# Side-chain changes in a minibinder against an Enterococcus RelE/StbE toxin

The target is a RelE/StbE family addiction module toxin from Enterococcus.

Target sequence: MLNYRTTKRFDKDVKKLIKQGKPLEKLQTAMDLLINEEELGQEYKLHPLEPKNQIPKRWDMHIGGQSSDWVVIFYYEFEKNTIIFERTGSHSELFK

Starting minibinder sequence: QEPLIKPPQMFPFMVQYLKKFPSNDEAALALETFVELRDELIKAGITEISPSEIVKRFEKMYKAKQ

All structures and outcomes described here are computed predictions, plausible but unverified by measurement.

## E32D

E32D is predicted to strengthen binding to the target. Glu32, in the binder's second helix, forms a salt bridge with target Lys15. Aspartate keeps that bridge and also rests against the lysine, so the shorter side chain may hold the charged pair in a more compact arrangement. This mutant becomes the working design.

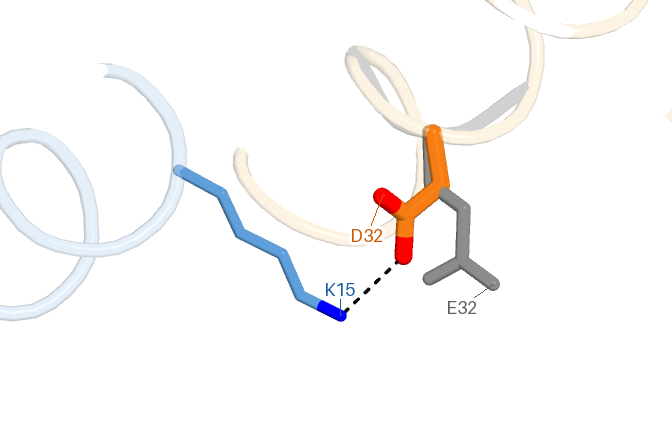
E32D beside target Lys15, with the old side chain in gray, the new one in orange and the target residue in blue. Only one of the repeated predictions is pictured each time, with dashes for its possible hydrogen bonds; some don't hold up in repeat predictions, and the text doesn't count them.

## F11N

If F11N is tested, it should come out far behind the working design. Phe11, in the binder's first helix, lies against target Phe10, Val14, Leu27, Gln28 and Met31, a mostly nonpolar patch. With asparagine, no reliable bound arrangement emerges. A small polar amide is probably a poor substitute for a ring that covers so much hydrophobic surface, and Phe11 stays.

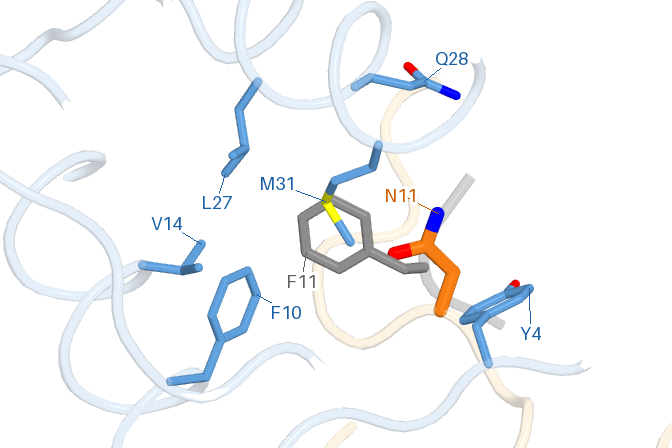
F11N with target Tyr4, Phe10, Val14, Leu27, Gln28 and Met31.

## F11W, Q16R and D39R

The mutant carrying F11W, Q16R and D39R behaves in the model as a severely compromised binder, and its placement is uncertain. Beforehand, binder Phe11 occupies the nonpolar patch, Gln16 in the same helix hydrogen-bonds to target Glu25, and Asp39 in the binder's second helix has no lasting target contact. Tryptophan may be too large for the patch, but the arginines could also be responsible. All three changes are dropped.

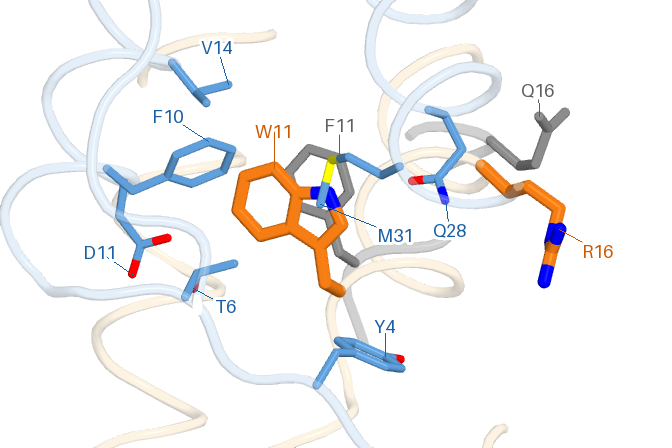
F11W and Q16R with target residues including Tyr4, Phe10, Val14, Gln28 and Met31.

## L31Y

When L31Y is introduced, the predicted complex is much tighter. Leu31, in the binder's second helix, touches target Val14, Lys15 and Ile18. Tyrosine keeps these neighbors and reaches target Asp11 too, and a ring with a polar tip plausibly suits this mix of hydrocarbon and charge.

Elsewhere, the backbone of binder Phe11 gains a hydrogen bond to target Tyr4, while the residue loses touch with target Phe10 and Val14. Binder Val15 meets target Glu25, and binder Asn24 trades contact with target Ile18 for a hydrogen bond to the backbone of target Lys19. L31Y joins E32D in the working design.

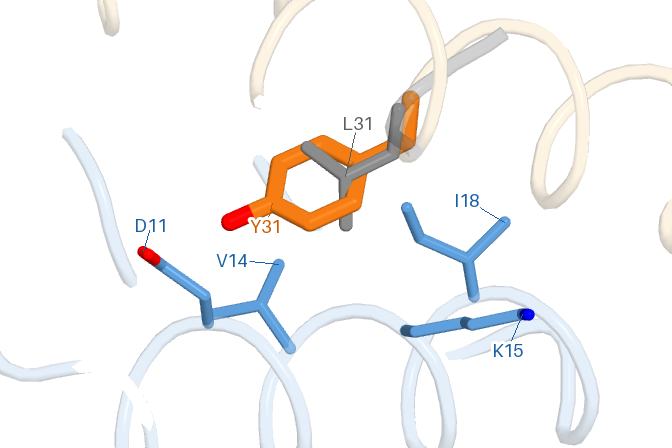
L31Y with target Asp11, Val14, Lys15 and Ile18.

## P12A

P12A is expected to leave binding essentially unchanged. Pro12, in the binder's first helix, only grazes target Tyr4 and Gln28, whereas alanine settles against the latter. Among other shifts, binder Gln9 and Gln16 gain hydrogen bonds to the target, and binder Val15 parts from target Glu25. The new contacts bring no clear net benefit, so proline remains.

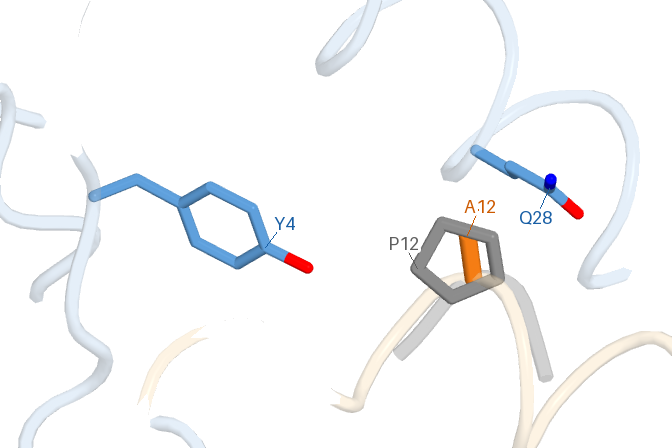
P12A with target Tyr4 and Gln28.

## A28L, Y31R and I42W

If A28L, Y31R and I42W are tested together, the mutant should fall far behind the working design. All lie in the binder's second helix, where Ala28 fits against target Lys15 and Lys19, the tyrosine covers the target helix from Asp11 to Ile18, and the isoleucine brushes target Arg5. The mutant cannot be placed with confidence. Crowding, loss of the ring and a positive charge near target Lys15 are all possible causes. None of the changes is kept.

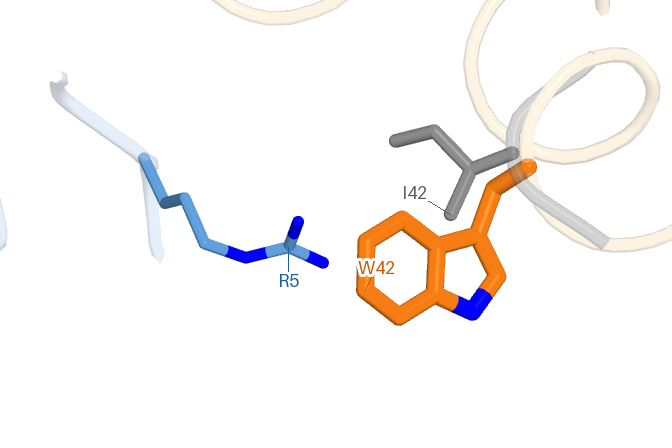
I42W near target Arg5, with the mutant laid onto the working design's pose.

## V55T

The V55T mutant is modelled as roughly equivalent to the working design. Position 55 is in the binder's third helix, where neither valine nor the similarly shaped threonine makes a persistent contact with the target. That probably explains the indifference, and valine is retained.

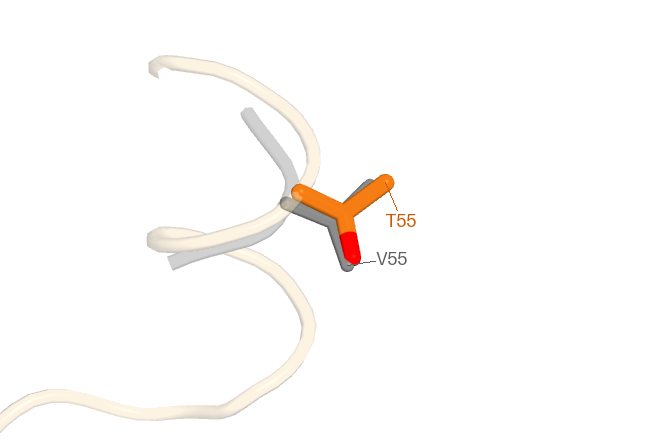
V55T, with no target residue close enough to be drawn.

## F11V, K19Q and Y31V

When F11V, K19Q and Y31V are introduced, the computed complex is much weaker and has no dependable geometry. In the working design, binder Phe11 engages target Tyr4, Leu27, Gln28 and Met31, binder Lys19 forms a salt bridge from the first helix to target Glu25, and binder Tyr31 lies over target Val14 and its neighbors. Shrinking both rings and removing the charge likely strips away much of the interface, though the share of each change is unknown. The mutant is set aside.

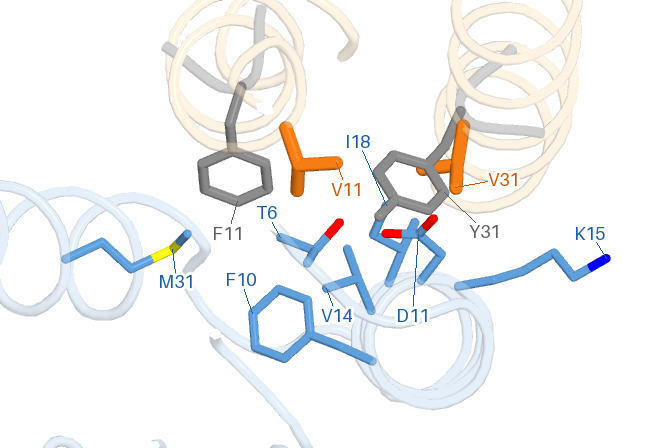
F11V and Y31V with target residues including Phe10, Val14, Lys15, Ile18 and Met31.

## P12A, D32E and V55T

Together, P12A, D32E and V55T leave predicted binding about the same. Binder Ala12 skims target Tyr4 and Gln28 as proline does, and binder Thr55 has no steady partner. Binder Glu32 keeps the salt bridge to target Lys15 but loses aspartate's packing against it. As the other two changes are each neutral alone, either acid seems to serve in this background. The working design stays as it is.

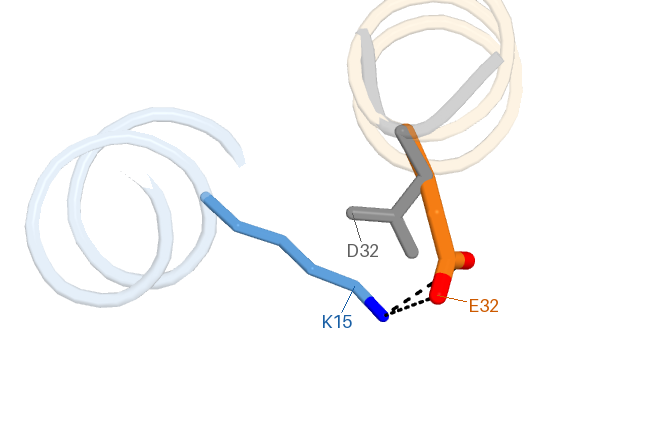
D32E beside target Lys15.

## V15L

If V15L is tested, it should come out behind the working design. Val15, in the binder's first helix, nestles against target Leu24, Glu25 and Gln28, and leucine loses the glutamate contact. Binder Phe11 also gains target Phe10 and Val14 while leaving target Gln28. The longer side chain may alter how the helix seats, and valine is kept.

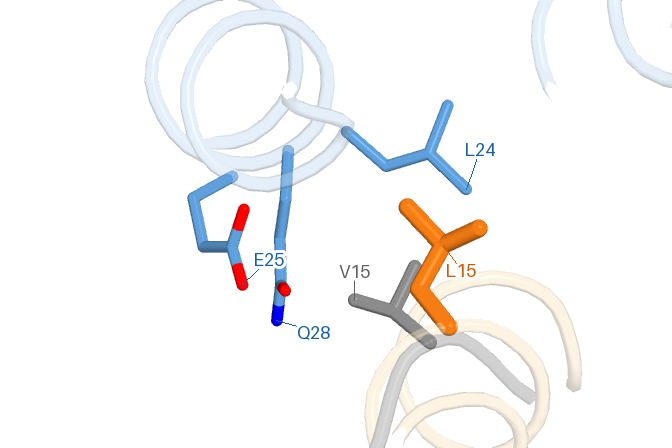
V15L with target Leu24, Glu25 and Gln28.

## S52E

In the model, the S52E mutant binds about as well as the working design. Neither serine nor glutamate at this site in the binder's third helix holds a contact with the target, so the added charge apparently finds no partner. The change is not carried forward.

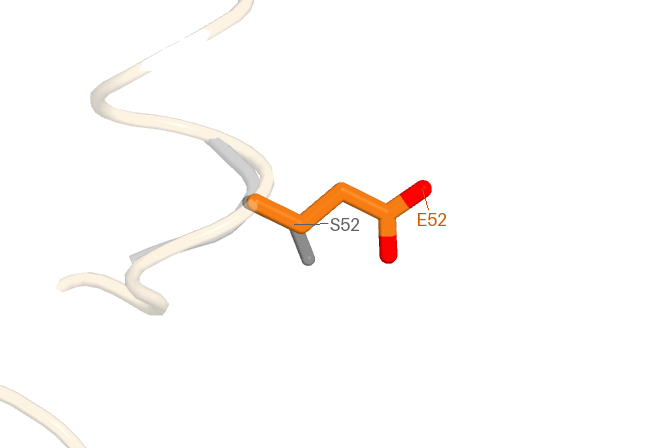
S52E, with no target residue near enough to show.

## V35R

When V35R is introduced, the complex is predicted to be much weaker. Val35, in the binder's second helix, sits against target Asp11. Arginine touches the same aspartate but forms no salt bridge with it. Although binder Tyr31 gains a hydrogen bond to that residue's backbone, the hydrogen bonds from binder Arg38 to target Thr6 and from the binder Phe11 backbone to target Tyr4 disappear. A long cation one turn from binder Arg38 may disturb an established polar network. Valine stays.

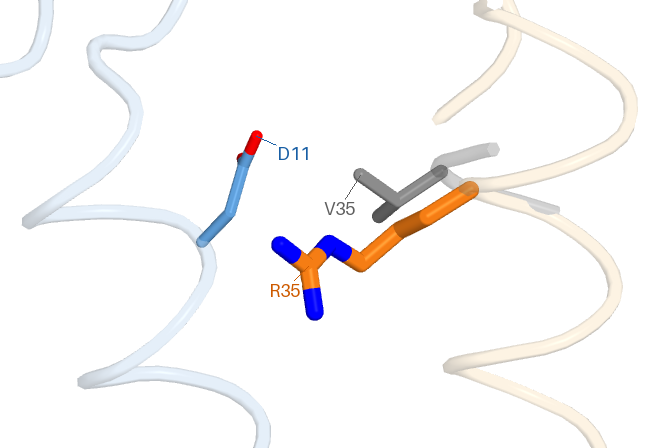
V35R beside target Asp11.

## A28S

A28S is predicted to weaken binding. Binder Ala28 tucks against target Lys15 and Lys19, and serine retains only the latter. Lysine has a long hydrocarbon stem, which probably suits a methyl group better than a hydroxyl that must shed water. A new hydrogen bond from binder Tyr31 to the backbone of target Asp11 does not compensate, and the change is dropped.

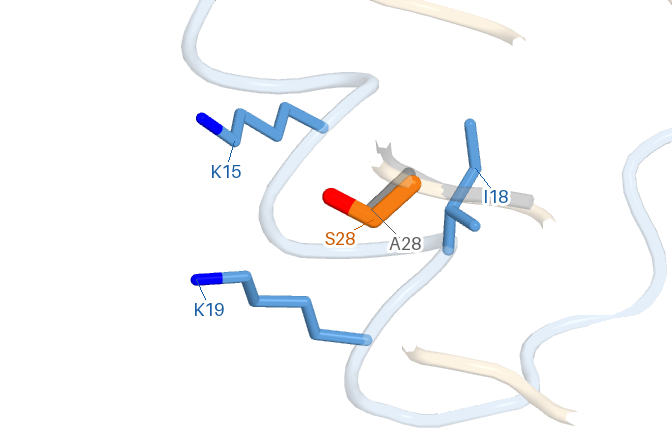
A28S with target Lys15, Ile18 and Lys19.

## V15A, N24F and A28E

If V15A, N24F and A28E are tested together, they should leave the mutant far behind the working design. They shorten the binder valine that meets target Leu24, Glu25 and Gln28, remove the second-helix amide that bonds to the backbone of target Lys19, and put a larger, charged group against target Lys15 and Lys19. No trustworthy complex is obtained, so these effects cannot be separated. Offering the lysines an acid does not rescue the combination, which is discarded.

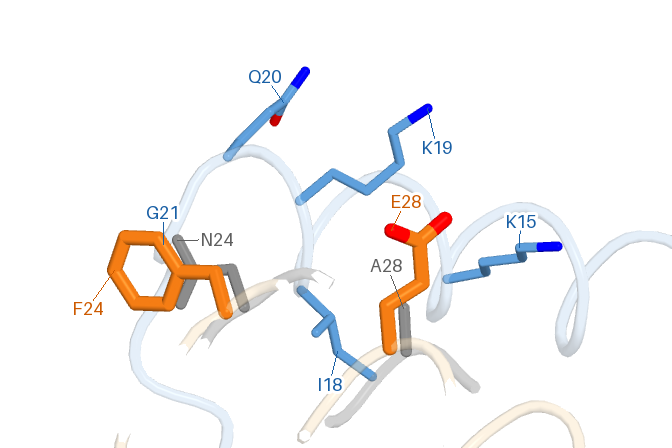
A28E and N24F with target Lys15, Ile18, Lys19, Gln20 and Gly21.

## R38N

The R38N mutant is modelled as a poorer binder. Arg38, in the binder's second helix, hydrogen-bonds to target Thr6 and forms a salt bridge with target Asp11. Asparagine sustains neither interaction, presumably because it lacks both the reach and the charge. Arginine is retained.

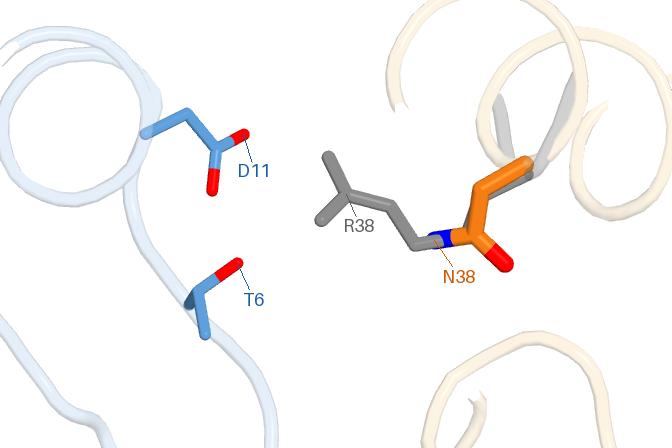
R38N with target Thr6 and Asp11.

## P8W

When P8W is introduced, the computed complex is weaker. Pro8, in the loop before the binder's first helix, leans on target Arg5, and tryptophan does the same without finding another partner. Binder Val15 loses contact with target Glu25, but the contacts otherwise explain little. Proline's rigidity may help shape the loop, and it stays.

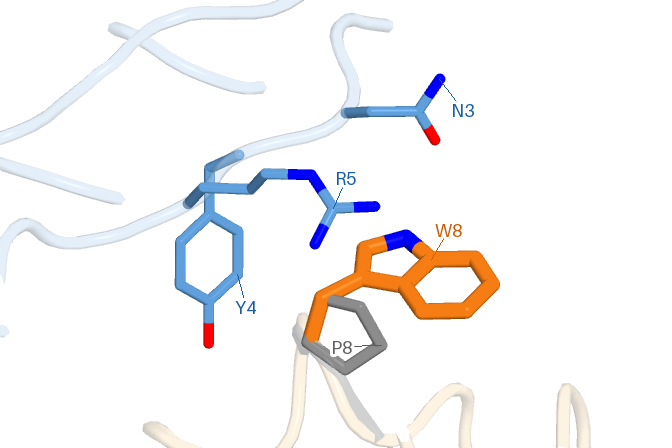
P8W with target Asn3, Tyr4 and Arg5.

## P8M, N24Q and I42E

The combination of P8M, N24Q and I42E is expected to weaken binding. Binder Met8 still touches target Arg5, and binder Glu42 forms a salt bridge with that arginine, which isoleucine hardly reaches. Binder Gln24 preserves the hydrogen bond to the backbone of target Lys19 and adds contact with target Gly21. These gains do not account for the decline, though more flexible side chains may cost more to hold in place. The changes are not adopted.

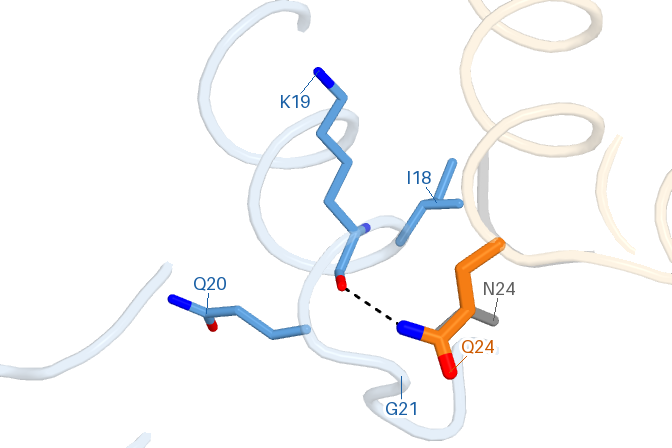
N24Q with target Ile18, Lys19, Gln20 and Gly21.

## P3K, D32E and F34L

If P3K, D32E and F34L are tested together, the mutant should come out ahead of the working design. Binder position 3, in the opening loop, and position 34, in the second helix, have no lasting target contact before or after. Binder Glu32 keeps the salt bridge to target Lys15 without aspartate's packing, and binder Tyr31 loses touch with target Asp11. The contacts do not explain the gain, which might arise within the binder's own fold, and no single change can be credited. All three enter the working design.

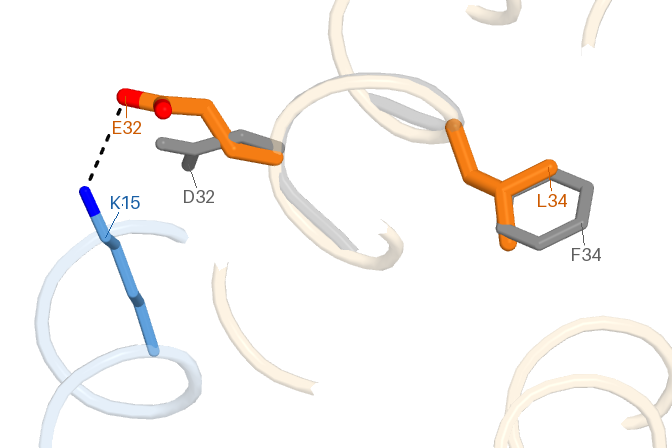
D32E and F34L with target Lys15.

## P12N, V15L and A28Y

The mutant with P12N, V15L and A28Y behaves in the model as a compromised binder. Where binder Pro12 rests on target Gln28, asparagine hydrogen-bonds through its backbone to target Tyr4 and Gln28, and through its side chain to target Asp32. However, binder Leu15 loses target Glu25, and binder Tyr28 loses alanine's contact with target Ile18. The salt bridge from binder Lys19 and the hydrogen bond from binder Asn24 also vanish. V15L, unfavorable alone in an earlier background, may contribute. The working design is unchanged.

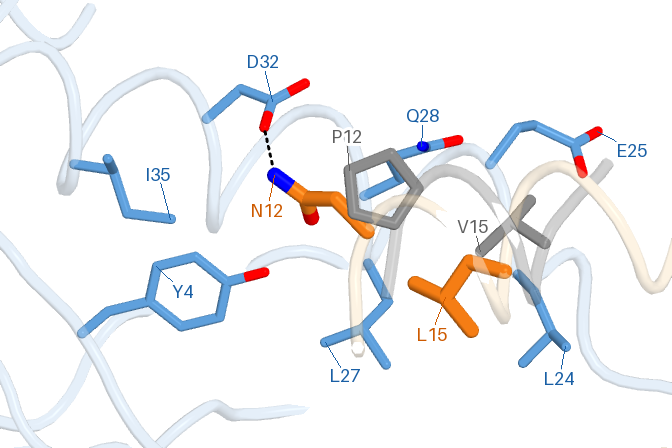
V15L and P12N with target residues including Tyr4, Leu24, Glu25, Gln28 and Asp32.

## The final design

The best design carries P3K, L31Y and F34L, with position 32 back at its original glutamate. It is predicted to bind far better than the starting design, and its interface is modelled with confidence.

Final sequence: QEKLIKPPQMFPFMVQYLKKFPSNDEAALAYETLVELRDELIKAGITEISPSEIVKRFEKMYKAKQ

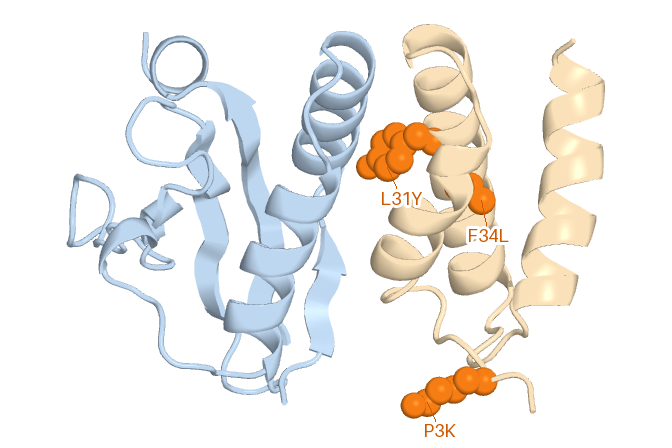
The whole final complex, with the target in pale blue, the binder in pale orange and the side chains that differ from the start as orange spheres.

## What this target wants from a binder

The predictions favor aromatic anchors on the binder's first and second helices: Phe11 against target Tyr4, Leu27, Gln28 and Met31, and Tyr31 against target Val14, Lys15 and Ile18. Beside these, they favor compact nonpolar side chains, valine at binder positions 15 and 35 and alanine at 28, with proline at 8 in the loop.

Around this core, the favored design pairs binder Arg38 with target Thr6 and Asp11, an acid at binder position 32 with target Lys15, and binder Lys19 with target Glu25. Binder Gln9 hydrogen-bonds to target Asn3 and Tyr4, and binder Asn24 to the backbone of target Lys19, although no mutant isolates the value of binder Gln9, Lys19 or Asn24.

The predictions tolerate P12A, S52E and V55T. They disfavor a small polar residue at binder position 11, extra length at 15, a hydroxyl at 28, arginine at 35 and a short neutral side chain at 38. Every mutant that replaces Phe11 or Tyr31 fares much worse, and added hydrogen bonds or salt bridges are no assurance of better predicted binding.